Designing a minibinder for a nuclear transport factor 2 family protein

A tyrosine is the only aromatic residue in an otherwise largely polar site, where a helix runs beside a strand and a loop. The site belongs to a nuclear transport factor 2 family protein from Sphingobacteriaceae, and our binder is an 85-residue miniprotein. All structures here are models, and every binding outcome is a prediction drawn from them, not a measurement.

Target sequence: MKTTEINIQTQEILNEFYKNVSEKNANSIISLLSEDIDWYIVKSARLPWTGKQTEKSAIHKALQLLFDAHVDGDDELTPDHIFIDGYEAAVFGTMSRKVKMTGKRFTTTFCQRFTIKEGKITKFLMLEDTPEIEKAF

Starting binder: QLFVVLTFIFAYIRKGKLYYVFYIERPDGSVVEVTILANSPKIEKLLKKLQRLRRELVRAKGNPKKRRKIEKKIEKVVKKLLKLQ

A model of the two together, with the target as the first chain:
């Protein structure tokens, strides 16, 4: 398969990931992940869905915690640049969510790295401005 | 007129809603950004068809007749997407 075709396939998987996130569908997100998934969101004791996970069941629980903590219908995830190099992708953008417990909104830049293998996400890394997010909690 | 979907069909989320953005090149070389609100299964099916047609277009490199046929199919999908907005 040529690099250009691989790039389009990687883009399709990213689009499906974002669709599943928009629907807050933890089961559908998990279905995109490989069994040997390397999942990491920068760890914060104040944000219980964060940290390293290698088990889909743990990722499912983390996603439910994340979705339950924020006001429905009010999320902003806006990529401003996407780099795709075959089976690797990096997404840079801005994310904003309203926290249920406090009613406060945070806005952060973010970066995500995806690695695709055999049609599944084998690596997901999310970097964000954690101190900024914590201010809303 | 024939449309060419260039690159960067990407998704973003605004107020909890999913949007797709892609770019169309016109025959005069100008580029137009198209944003589609993904609010129905019909739109999702059309977007999947668009991506499949993009892959077919890549595979048809060096075959001008086949590329023109695929580009016409892409144009029909884009027009249908715009009508559903």

The binder's first strand pairs with the target's backbone at L77, and the following loop meets target D75. Its second strand and first helix face the target's helix. Each round mutates the baseline, meaning the best design so far, and is compared with it. Mutations always refer to the binder.

Problem: What does R54Q do in the binder's first helix?

Solution: Computed binding goes up, and R54Q joins the baseline. Like the arginine, glutamine rests against target I8 and hydrogen bonds to target Q11. Elsewhere, binder L18 loses target Y18, and binder E44 leaves target K19 and nears the like-charged E23. These contacts do not explain the gain, though a shorter, neutral side chain may do the same job with less flexibility to give up.

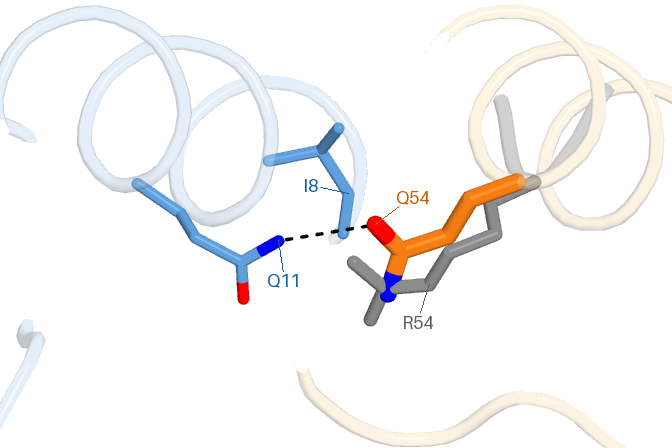
R54Q beside target I8 and Q11, with the old side chain gray, the new one orange and target residues blue. The close-ups each come from a single predicted structure, whose polar contacts are dashed; a bond that most other predictions lack is treated as absent in the text.

Problem: How does A11I/G16S, in the first strand and the loop after it, fare?

Solution: The predicted effect is negative. Isoleucine touches target N15 and Y18 but loses the backbone hydrogen bond that alanine makes to N15. Serine keeps the backbone link to target D75 and adds hydrogen bonds to the backbone of G73, D74 and D75. A branched residue may crowd the strand, or the loop may need glycine's flexibility.

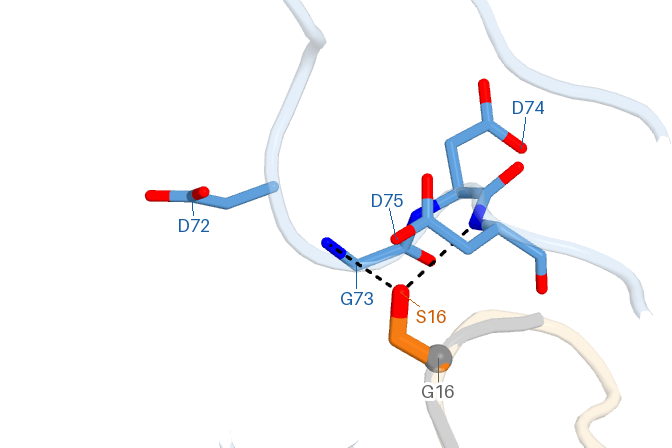
G16S with target D72, G73, D74 and D75.

Problem: What comes of R14K/Q54R, which changes the first strand and restores the helix arginine?

Solution: Computed binding holds about level, and the baseline stays. Binder R14 lies against target E76, whereas lysine only grazes D75 and E76. R54 meets target I8 and Q11 just as glutamine does. Since glutamine did better on its own, K14 may be offsetting the reversal.

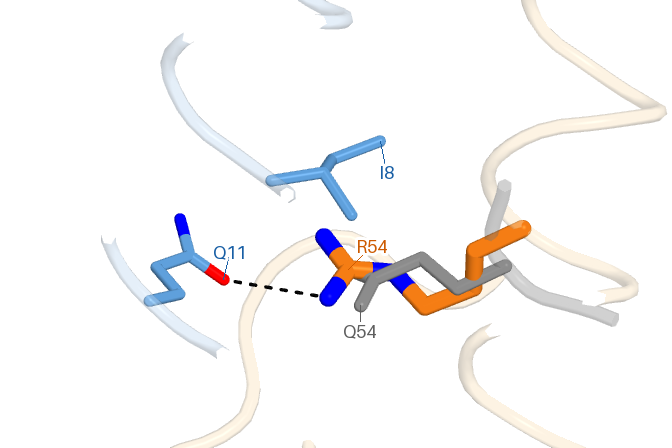
Q54R next to target I8 and Q11.

Problem: How does the design respond to I13V/R55Y, in the first strand and first helix?

Solution: The modelled interface deteriorates sharply. Binder I13 nestles among target V21, S22, D75 and L77, and the shorter valine keeps the backbone pairing with L77 but no longer reaches V21. Tyrosine touches target E5 and I8 but cannot replace the salt bridge from R55 to target E12. Either the looser fit or the lost charge could be responsible.

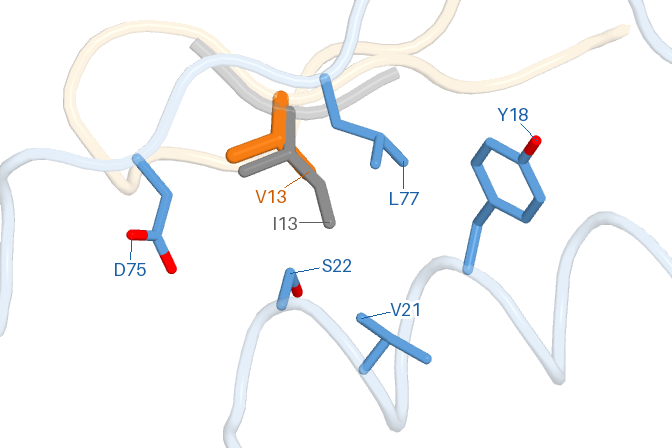
I13V among target Y18, V21, S22, D75 and L77.

Problem: What happens with F10Y/R14K, both on the first strand?

Solution: The modelled interface improves, and both mutations are carried forward. Tyrosine keeps phenylalanine's contact with target I82, while lysine again sits more loosely by target E76. Binder I13 gains target Y18, although other strand contacts fade, including that of binder Y12 with target P79. The contacts offer no clear cause, and the credit belongs to the pair.

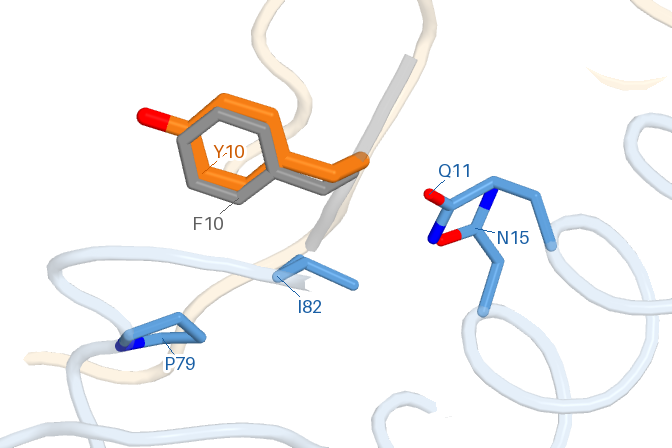
F10Y with target Q11, N15, P79 and I82.

Problem: What is the effect of I13K/K14G at the end of the first strand?

Solution: Computed binding drops steeply, and the binder can no longer be placed reliably. In the baseline, I13 sits among target Y18, V21, S22, D75 and L77, while K14 has little contact. Lysine would bring a charge into a partly hydrophobic spot, and glycine could loosen the strand, but there are no trustworthy new contacts to check.

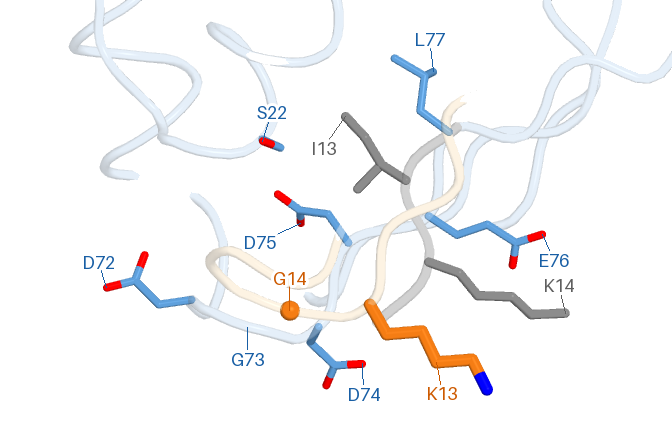
I13K/K14G laid onto the baseline's pose, near target S22, D75, E76 and L77.

Problem: Where does Q51L/R55Y, on neighboring turns of the first helix, lead?

Solution: The predicted effect is strongly negative. Leucine still touches target E12, but its nonpolar side chain gives up the hydrogen bond from Q51 to target N15. Tyrosine again sacrifices the salt bridge to target E12 and leans toward E5. This polar face of the target probably needs polar partners.

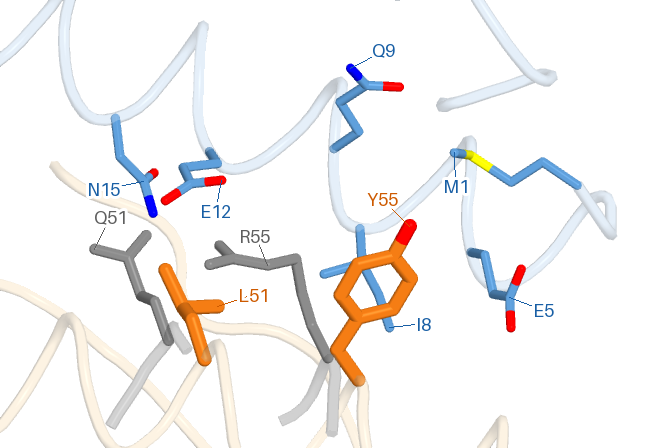
Q51L/R55Y facing target E5, I8, E12 and N15.

Problem: What about Q54S/R59Q, farther along that helix?

Solution: Computed binding goes down. Serine hardly reaches target I8, which Q54 rests against. Glutamine at 59 stays beside target E5 but lacks the charge for arginine's salt bridge. Reach and charge are lost together, so their costs cannot be separated.

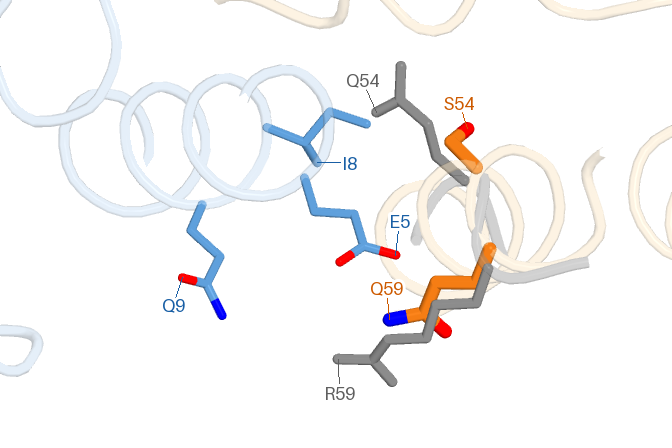
Q54S/R59Q with target E5, I8 and Q9.

Problem: Does Y12F, on the first strand, change anything?

Solution: The modelled interface is essentially unchanged, and the baseline keeps Y12. Either ring lies against target T78, which suggests that the hydroxyl contributes little.

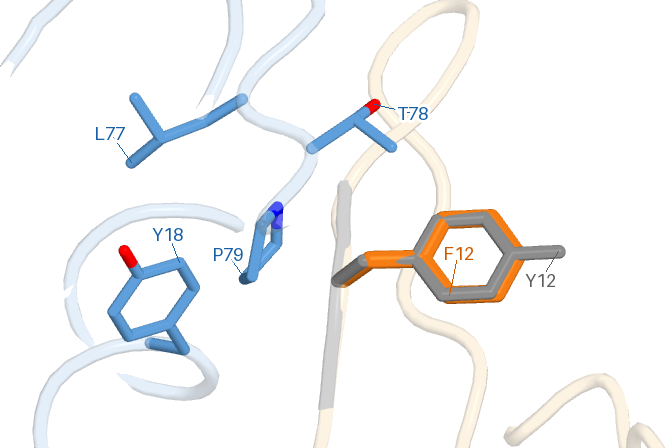
Y12F near target Y18, L77, T78 and P79.

Problem: How does I13M/G16H, in the first strand and its loop, turn out?

Solution: The predicted effect is severely negative, with no dependable placement of the binder. The baseline has I13 tucked against target V21 and L77 and the backbone of G16 bonded to target D75. Methionine is hydrophobic but lacks isoleucine's strand-favoring branch, and histidine adds bulk to the loop. Either might upset the backbone pairing.

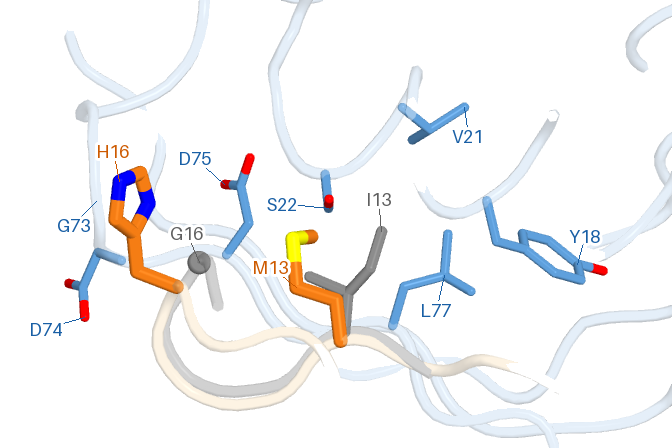
I13M/G16H with target Y18, V21, S22, D75 and L77.

Problem: What follows from Y20L/Q54M, in the second strand and first helix?

Solution: Computed binding falls a long way. Leucine still touches target N15, as the tyrosine does, but binder A11 loses both its side-chain contact and its backbone hydrogen bond there. Methionine makes only glancing contact with target I8, despite being greasier than glutamine. The ring at 20 may help organize the contacts around N15, though this pair cannot establish that.

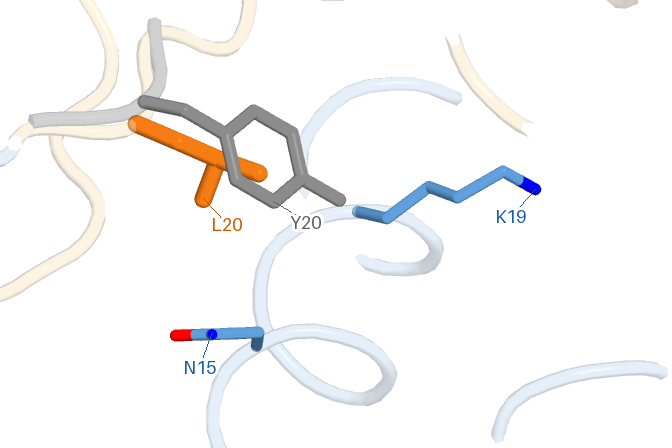
Y20L beside target N15 and K19.

Problem: What does I13K/R59H do to the first strand and first helix?

Solution: The modelled interface deteriorates badly, and the binder's position becomes uncertain. The mutations remove the isoleucine beside target V21 and L77 and the arginine that pairs with target E5. Histidine is shorter and mostly neutral. Both I13K variants lose their placement, while the R59Q variant keeps it, so suspicion falls mainly on the lysine.

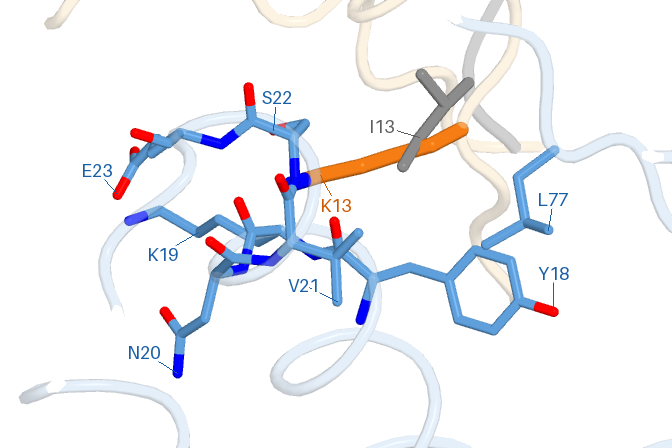
I13K laid onto the baseline's pose, near target Y18, V21, S22 and L77.

Problem: How do the adjacent strand mutations Y10W/A11G play out?

Solution: Computed binding goes down by a wide margin. Tryptophan keeps tyrosine's contact with target I82 and adds P79. Glycine, however, only brushes target N15, Y18 and P79, and alanine's backbone hydrogen bond to N15 disappears. A more flexible strand or an oversized ring could be the cause.

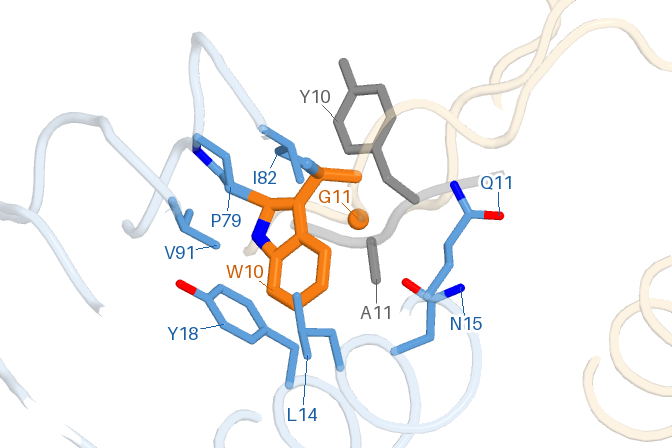
Y10W/A11G with target N15, Y18, P79 and I82.

Problem: What happens with A11F alone, on the first strand?

Solution: The predicted effect is large and negative. The ring reaches target Y18, P79 and I82, but alanine's contact and backbone hydrogen bond with target N15 vanish, as does the bond from binder I9 to N15. Isoleucine, glycine and phenylalanine at 11 all lose the bond that alanine makes. A methyl group seems to be the size that holds the strand in place.

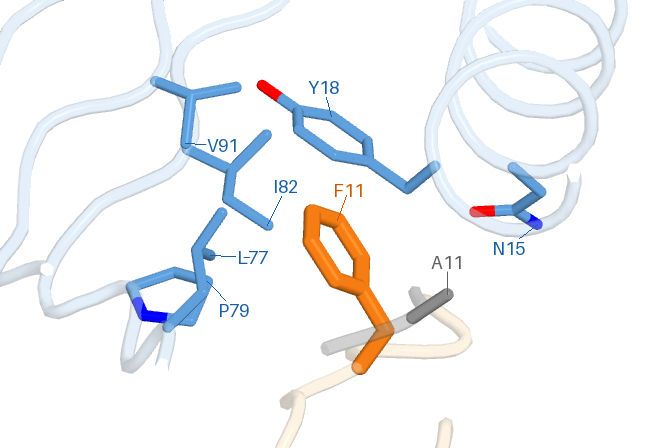
A11F among target N15, Y18, P79 and I82.

Problem: What is the result of Y10M/E44Y, in the first strand and first helix?

Solution: The modelled interface deteriorates. Methionine keeps tyrosine's contact with target I82, without a flat ring. In this baseline E44 forms a salt bridge with target K19 while sitting near the like-charged E23. Tyrosine trades both for contact with K19 and a hydrogen bond to target E16. The lost ring or the lost salt bridge may outweigh the relief from repulsion.

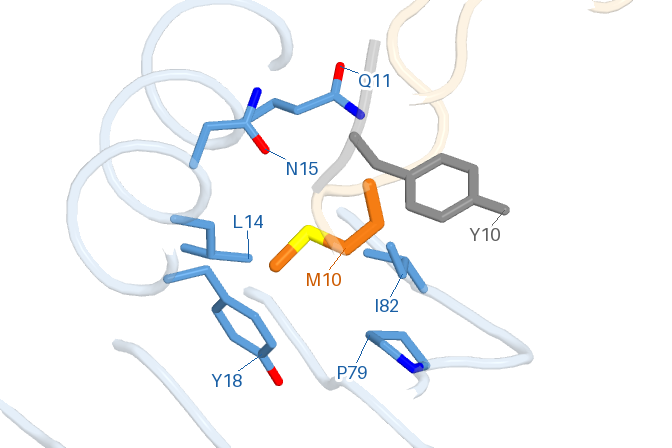
Y10M near target Q11, N15, P79 and I82.

Problem: How does I9M/F22L, with one mutation in each of the first two strands, fare?

Solution: Computed binding goes up, and both mutations enter the baseline. Position 9 keeps its backbone hydrogen bond to target N15, and neither residue at 22 has lasting contact with the target. Nearby, binder F8 gains target I82 and I84, and binder Y10 gains P79, while a few contacts elsewhere fade. The benefit may be indirect, with repacking inside the binder settling the strand against this hydrophobic patch.

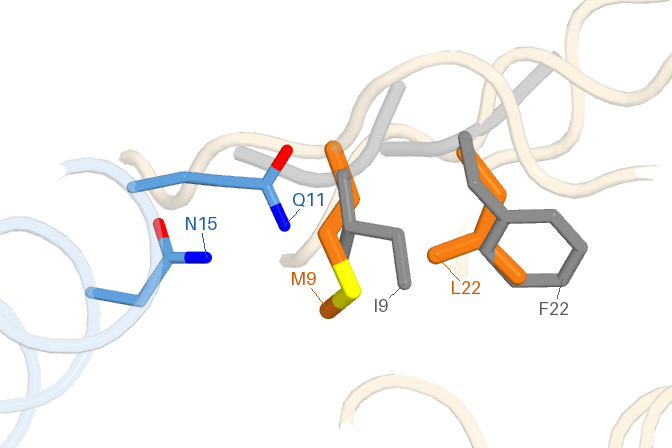
I9M/F22L with target Q11 and N15.

Problem: What does M9L/L18Y do across the same two strands?

Solution: The predicted effect is heavily negative. Position 9 adds a backbone hydrogen bond to target Q11. Tyrosine keeps leucine's contacts with target K19 and S22, reaches target Y18 and hydrogen bonds to the backbone of N15. Yet binder F8 loses target I82 and I84, and binder Q51 loses its bond to N15. The local gains may come at the price of shifting the wider interface.

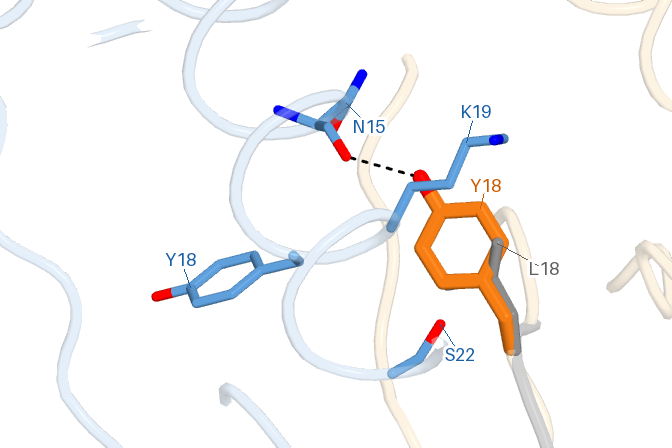
L18Y beside target N15, Y18, K19 and S22.

The best design overall carries I9M/F10Y/R14K/F22L/R54Q. Its computed binding is far better than that of the start, and its interface is modelled with confidence.

Final binder: QLFVVLTFMYAYIKKGKLYYVLYIERPDGSVVEVTILANSPKIEKLLKKLQRLQRELVRAKGNPKKRRKIEKKIEKVVKKLLKLQ

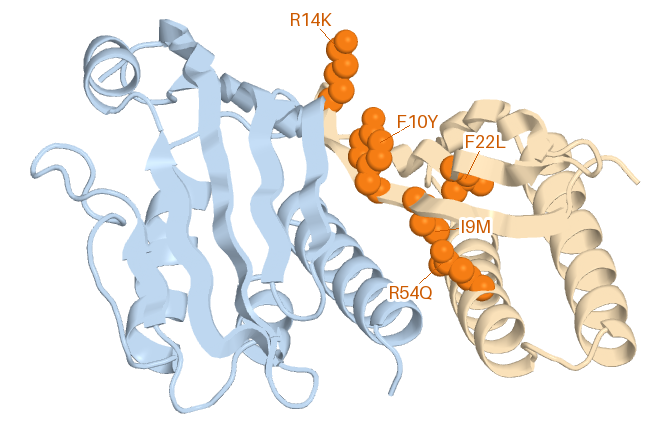
The final complex, with the target pale blue, the binder pale orange and the side chains that differ from the start as orange spheres.

The predictions favor a binder whose first strand is held close to the target by backbone hydrogen bonds: positions 9 and 11 to target N15, 13 to target L77, and loop positions 15 and 16 to target D75. They favor alanine at 11, isoleucine at 13 against target V21 and L77, and glycine at 16. Aromatic F8 and Y10 cover target P79, I82 and I84, while position 12 accepts tyrosine or phenylalanine. On the second strand, binder L18 meets target K19 and S22, and Y20 meets target N15.

Along the binder's helix, the predictions favor polar side chains with enough reach. Glutamines at 51 and 54 bond to target N15 and Q11, and K48, R55 and R59 pair with target E16, E12 and E5. Binder V58 adds a small hydrophobic contact with target T4 and I8.

The models argue against resizing position 11, replacing I13, enlarging 16 or 18, and removing the helix's positive charges. Most of these warnings come from paired mutations, with A11F the one isolated case. A new local contact is often a poor trade when it costs the backbone hydrogen bonds or salt bridges already in place.